Designing a Minibinder for a Microvirga Response Regulator

Let's begin with an aspartate, a negative charge sitting right beside a leucine on a helix of our target, a response regulator from Microvirga massiliensis. Every structure and outcome here comes from computation, and none from the bench.

The target sequence: MLAKSRVLVAEDEPLTALDIAATIRENGGEVLGPAAGVSEALDLVAGSQVDGAILDCKLRDGEITPVAEALLGRDVPVVLHTDRPMPLRLQGHANELPLFHKPTGSFVLARRPAQCILEEQTRRSVTMSPLQPSGRW

The starting binder, 88 residues long: SKKSKKEEKEREKLFNLAVLFVAKMRPLRRLDELGELTEELLNYFKKEFKEIAKEAKKFLKVDPELAKQIYKEAKKKIKEVEELLKEL

Computed backbone of the complex, before any changes:
Amino acid sequence: MLAKSRVLVAEDEPLTALDIAATIRENGGEVLGPAAGVSEALDLVAGSQVDGAILDCKLRDGEITPVAEALLGRDVPVVLHTDRPMPLRLQGHANELPLFHKPTGSFVLARRPAQCILEEQTRRSVTMSPLQPSGRW
Amino acid sequence: SKKSKKEEKEREKLFNLAVLFVAKMRPLRRLDELGELTEELLNYFKKEFKEIAKEAKKFLKVDPELAKQIYKEAKKKIKEVEELLKEL
């Protein structure tokens, strides 16, 4: 499902973070983090290729806004998993930011970035070579 | 310092307990979804979560927030397992 994709996890609740990370790994992905803070998440974004992200809207050191904006600016699929409202600045991107309210099963959370990663890989192939669209989940 | 190193070691033990909880919770969830839980497996998980809950209480002074969270989640899983045992 995730086939060596690098997925950022930003979550400050350890049991939730560990469960999400385990699901990503079980599906062939690599976990960046889990990051418990915005500053740590930003460092990972700056220092790593990120293929997808599962982000809480608020961490102990602030709102996820700068992390989400950086990833969206790089065309990285982002999924929000939160019990908080979407930050005001991100509301203009709501159609690009699927939001799942806590609690949501980690398989559901990991499936959404996997679907978005596959769709982005298909767009790249069609742009370079005209191919039929791949099947969808 | 010795005190800082002892506190770091205790926090590491608590984090490892969180890892253990997730490592036991996930196969329980999967086996339940597959309909493959047996009485033997349910008794195994019950014992594991009881031990995790007992261990979590030892860390209440080191990190009460994480220790309480692990304790509460382990107790919740014990109740879930006990309910599943009644359905067998």

That aspartate is the target's D19. To one side lie the nonpolar P14, L15 and L18, and to the other A22, T23 and E26. The binder meets them with its first and third helices. Each trial alters the best design so far, which we call the baseline, and substitutions always refer to the binder.

Trial 1. R26S and R29Y, both in the first helix, are predicted to destabilize the complex severely. In the baseline, binder R26 forms salt bridges with target D19 and E26, hydrogen-bonds to T23 and the D19 backbone, and lies against A22. Binder R29 also pairs with D19. The variant has no reliable binding mode, plausibly because neither serine nor tyrosine brings a positive charge to this acidic patch.

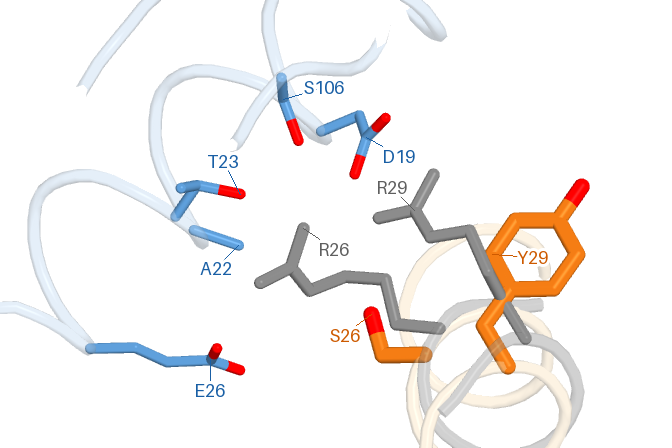
R26S and R29Y, overlaid on the earlier pose near target D19, T23 and E26, with old side chains gray, new ones orange and target residues blue. Here and below, any dashes link polar atoms that lie close in one sampled model; the discussion ignores those that don't recur across predictions.

Trial 2. With F15E and L66V, the prediction is a less stable complex. Binder F15 rests on target L18, whereas glutamate finds no lasting partner. In the third helix, L66 leans on target P14, which the shorter valine only grazes. Both substitutions give up nonpolar contact, the likely cost.

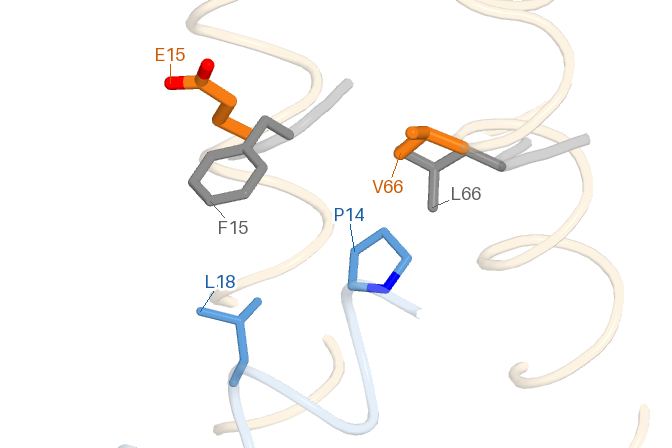
L66V and F15E with target P14 and L18.

Trial 3. V19Y with Q69Y is predicted to be strongly destabilizing. Binder V19 sits against target L18, and Q69 against target L15. With two tyrosines there, no dependable pose emerges. The rings may be too bulky, though we cannot blame either alone.

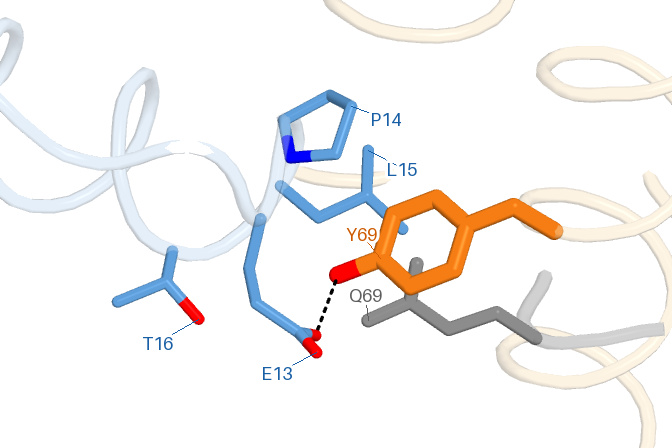
Q69Y beside target E13, P14, L15 and T16.

Trial 4. M25F and I70P bring a large predicted loss of stability. Binder M25 touches target D19 and I70 touches target L15, but the variant cannot be placed with confidence. Proline is the natural suspect, since it lacks the backbone NH that a helix needs, although the rigid phenylalanine could contribute.

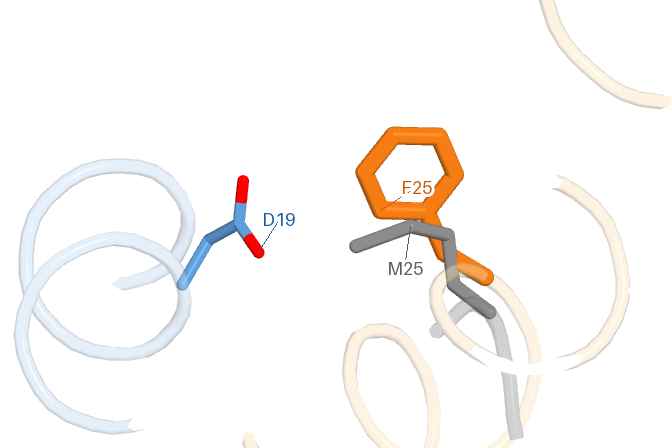
M25F next to target D19.

Trial 5. Together, V19E, L34M, E73N and K77N are predicted to stabilize the complex. Binder E19 keeps valine's contact with target L18, N73 stays on target L15, and position 34 remains uninvolved. What is new is contact with a target loop: N77 and the unchanged L28 reach its F107, while binder M25 reaches both F107 and L109. Covering these nonpolar side chains may explain the gain. No single substitution can take the credit, and all four enter the baseline.

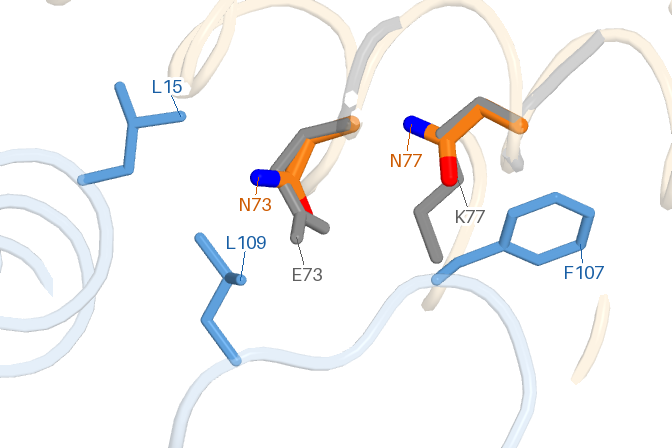
E73N and K77N with target L15, F107 and L109, the old binder superposed on the new pose.

Trial 6. P27G and L28F, neighbors in the first helix, are predicted to make the complex more stable. Position 27 has no steady contact before or after, and F28 loses leucine's contact with target F107. But the pose shifts: binder R26 and R29 now meet target L109, and L66 adds target L15. Meanwhile, binder M25 leaves target D19, and R29 gives up both its D19 salt bridge and a contact with F107. Perhaps removing proline lets the helix settle differently, though the contacts leave the cause open. We carry both substitutions forward.

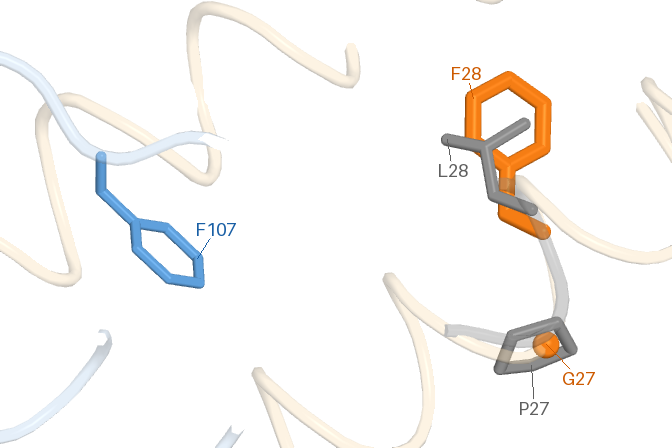
L28F and P27G near target F107.

Trial 7. E19D and R26Q are predicted to destabilize the complex sharply. Binder E19 lies on target L18, and R26 holds its polar network around target D19, T23 and E26. No trustworthy pose remains. Glutamine can donate hydrogen bonds but cannot form salt bridges, and the shorter aspartate may also pack less well.

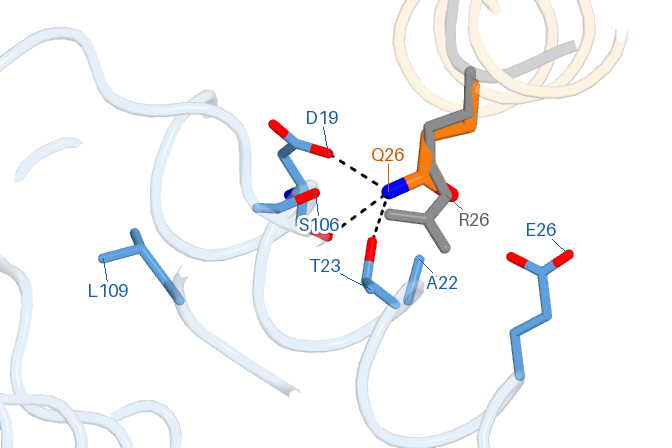
R26Q among target D19, A22, T23, E26 and L109.

Trial 8. For M25Y, R26P, R29K and L66W, predicted stability falls steeply. In the baseline, the three first-helix residues all touch target L109, with M25 also on F107, while L66 covers target P14 and L15. The variant's placement is uncertain. Proline both removes the arginine's charge and disrupts a helix, which could be enough, but three other contacts change with it.

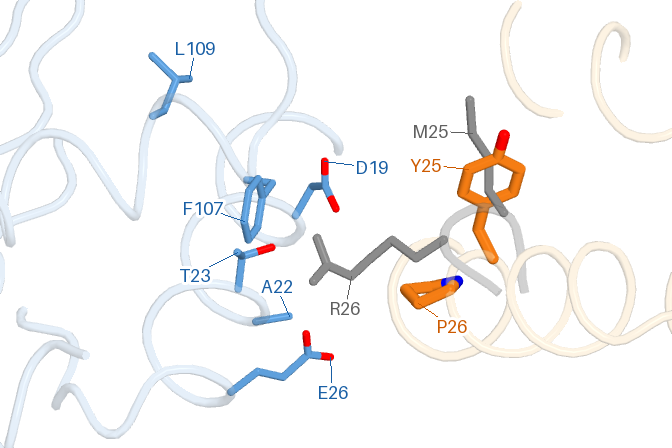
R26P and M25Y facing target D19, E26, F107 and L109.

Trial 9. A18F, R26N, E33W and Q69I are predicted to leave the complex far less stable. Binder A18 just brushes target L15 and L18, Q69 rests on L15, and E33 forms a salt bridge with target R111. No convincing pose is found. Neutral residues at 26 and 33 cannot keep those positions' salt bridges, and phenylalanine may not fit in alanine's place.

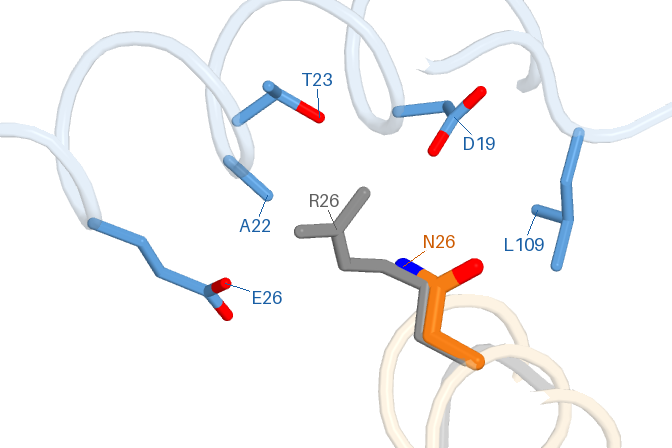
R26N superposed on the earlier pose, with target D19, A22, T23 and E26.

Trial 10. The combination E19G, F21I, R30K and L66F is predicted to destabilize the complex greatly. Binder F21 spans target L15 and F107, R30 pairs with target E26, and E19 and L66 lie on the nonpolar patch. Without a reliable pose, we can only infer that glycine gives up packing on target L18, and that isoleucine may not span what the ring does. Lysine at least keeps the charge.

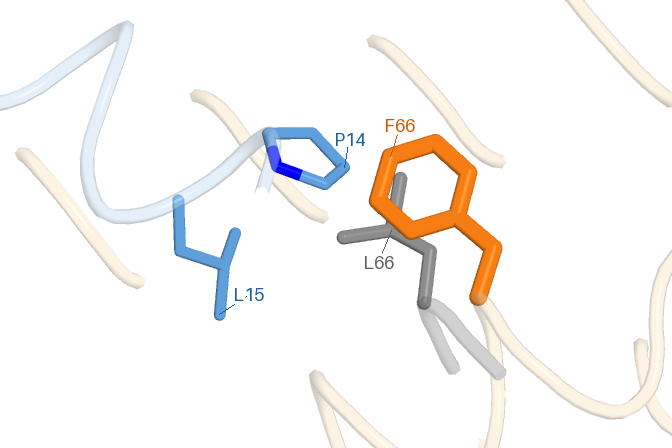
L66F beside target P14 and L15.

Trial 11. S4E, N73K, N77K and E83K give a large predicted destabilization. Binder positions 4, 77 and 83 have no steady target contact either way. N73, which in this baseline sits on target F107, becomes a lysine lying on target L15. Binder R29 regains its salt bridge with target D19, but M25, R26 and R29 all lose L109. The recovered ion pair seems not to repay the lost hold on the loop.

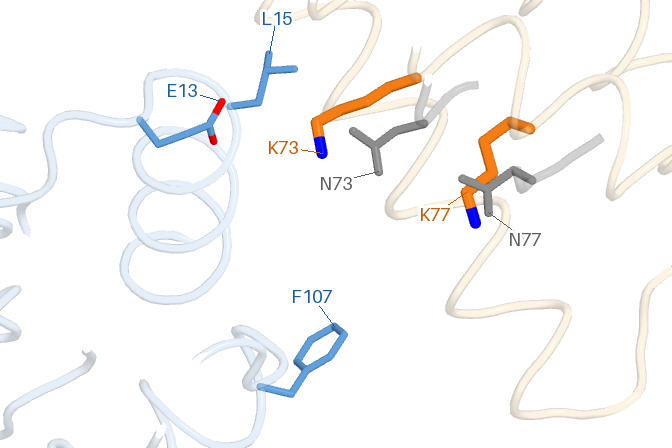
N73K and N77K with target E13, L15 and F107.

Trial 12. A18I, E19A, V22Q and L66K are predicted to be heavily destabilizing. All four positions face the target's nonpolar patch, with binder V22 nestled against target L15, L18 and D19. The variant has no well-defined pose. Putting polar glutamine and charged lysine against leucines is a plausible cause, though the size changes at 18 and 19 may matter too.

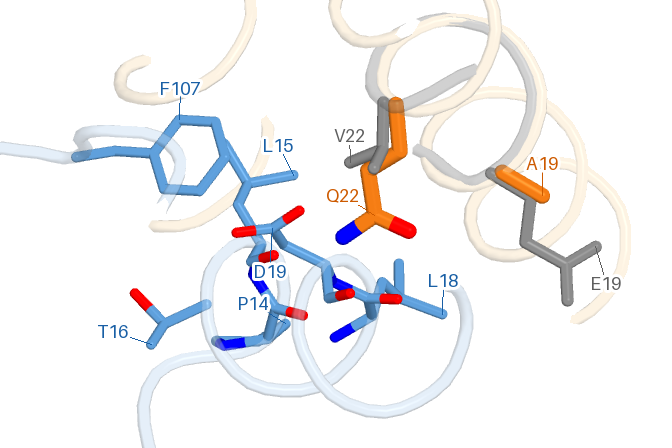
V22Q and E19A, overlaid on the earlier pose near target L15, L18 and D19.

Trial 13. With R26N, R29W, L66M and Q69L, the complex is predicted to be much less stable. Binder R29 lies on target L109, and L66 and Q69 on target L15, so nonpolar replacements look chemically reasonable. Yet no dependable pose appears, as with every replacement of R26 so far. Asparagine probably cannot stand in for the arginine's reach and charge.

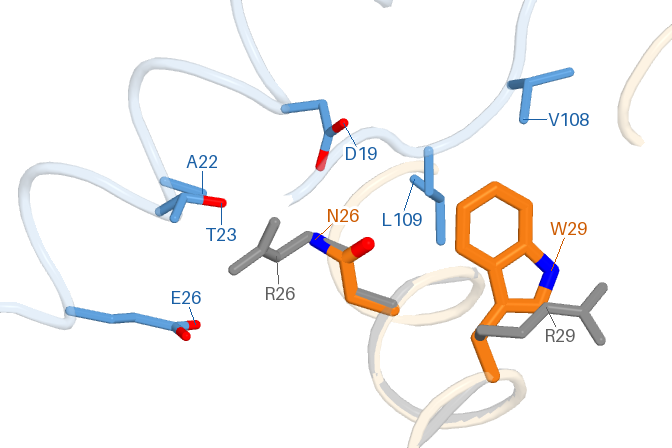
R26N and R29W, placed on the earlier pose with target D19, T23, E26 and L109.

Trial 14. Q69K and N73K, a turn apart in the third helix, are predicted to destabilize the complex substantially. Binder K69 keeps target L15 and adds a contact with target E13, though not a salt bridge. K73 again trades target F107 for L15. Two positive charges beside a leucine may be unfavorable, and the trade echoes trial 11, but neither trial isolates N73K.

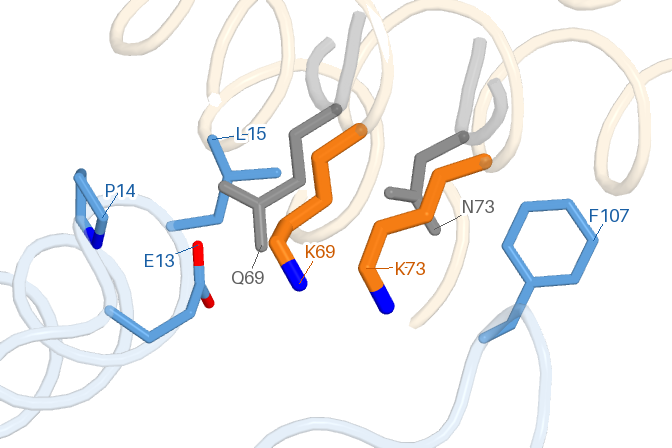
Q69K and N73K near target E13, L15 and F107.

Trial 15. V22R, R30H, L66F and I70K cause a major drop in predicted stability. Binder V22, L66 and I70 all press on target L15, and R30 pairs with target E26. The binding mode becomes uncertain. Likely, arginine and lysine force charge into a nonpolar contact, while the mostly neutral histidine is a poor partner for glutamate.

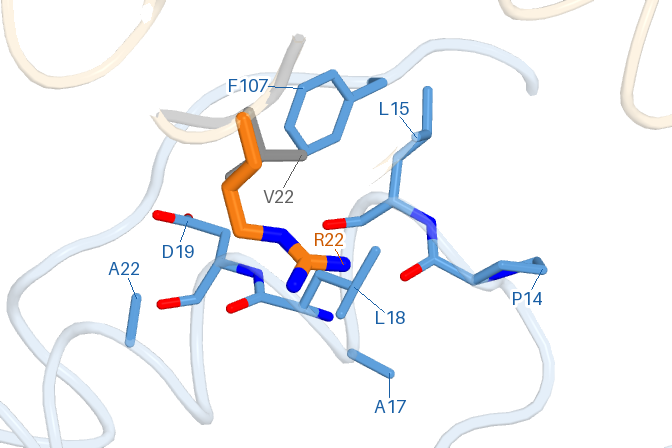
V22R superposed on the earlier pose, with target L15, L18, D19 and F107.

Trial 16. V22W and N73F are predicted to destabilize the complex severely. Binder V22 fits against target L15, L18 and D19, and N73 against target F107. With aromatic rings at both, no reliable pose is obtained. Tryptophan, glutamine and arginine at 22 are all larger than valine, so tight space could explain all three results, although none is tested alone.

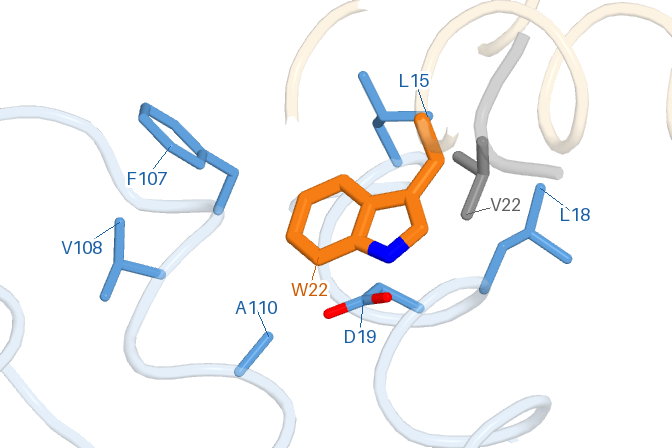
V22W among target L15, L18, D19 and F107.

The best design overall is that of trial 6, carrying V19E, P27G, L28F, L34M, E73N and K77N. Its interface is modelled with confidence, and it is predicted to form a far more stable complex than the start.

Its sequence: SKKSKKEEKEREKLFNLAELFVAKMRGFRRLDEMGELTEELLNYFKKEFKEIAKEAKKFLKVDPELAKQIYKNAKKNIKEVEELLKEL

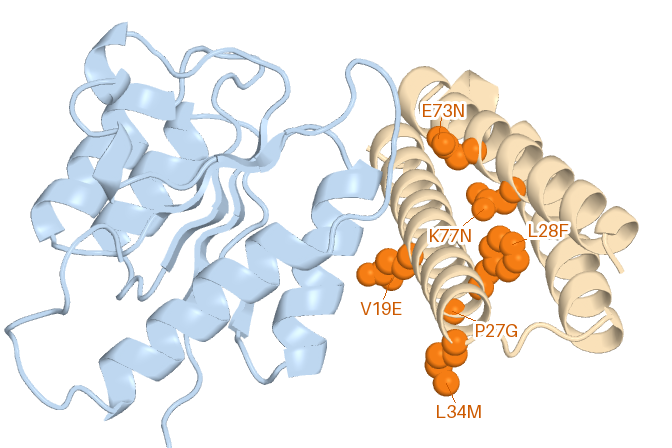
The final complex, with the target pale blue, the binder pale orange and side chains that differ from the start as orange spheres.

So what does this target want? With the caution that substitutions always come in groups, the predictions favor an arginine at binder position 26, long and charged enough to link target D19, T23 and E26. Binder R30 and E33 add salt bridges to target E26 and R111.

Over target P14, L15 and L18, they favor a compact valine at binder position 22 and nonpolar F15, F21, L66 and I70, with E19 and Q69 also lending their side chains to the packing. They favor covering the target loop too, with binder F21, M25 and N73 on F107, and M25, R26 and R29 on L109.

The predictions argue against replacing R26, enlarging V22, putting proline into the binding helices, or crowding target L15 with positive charge.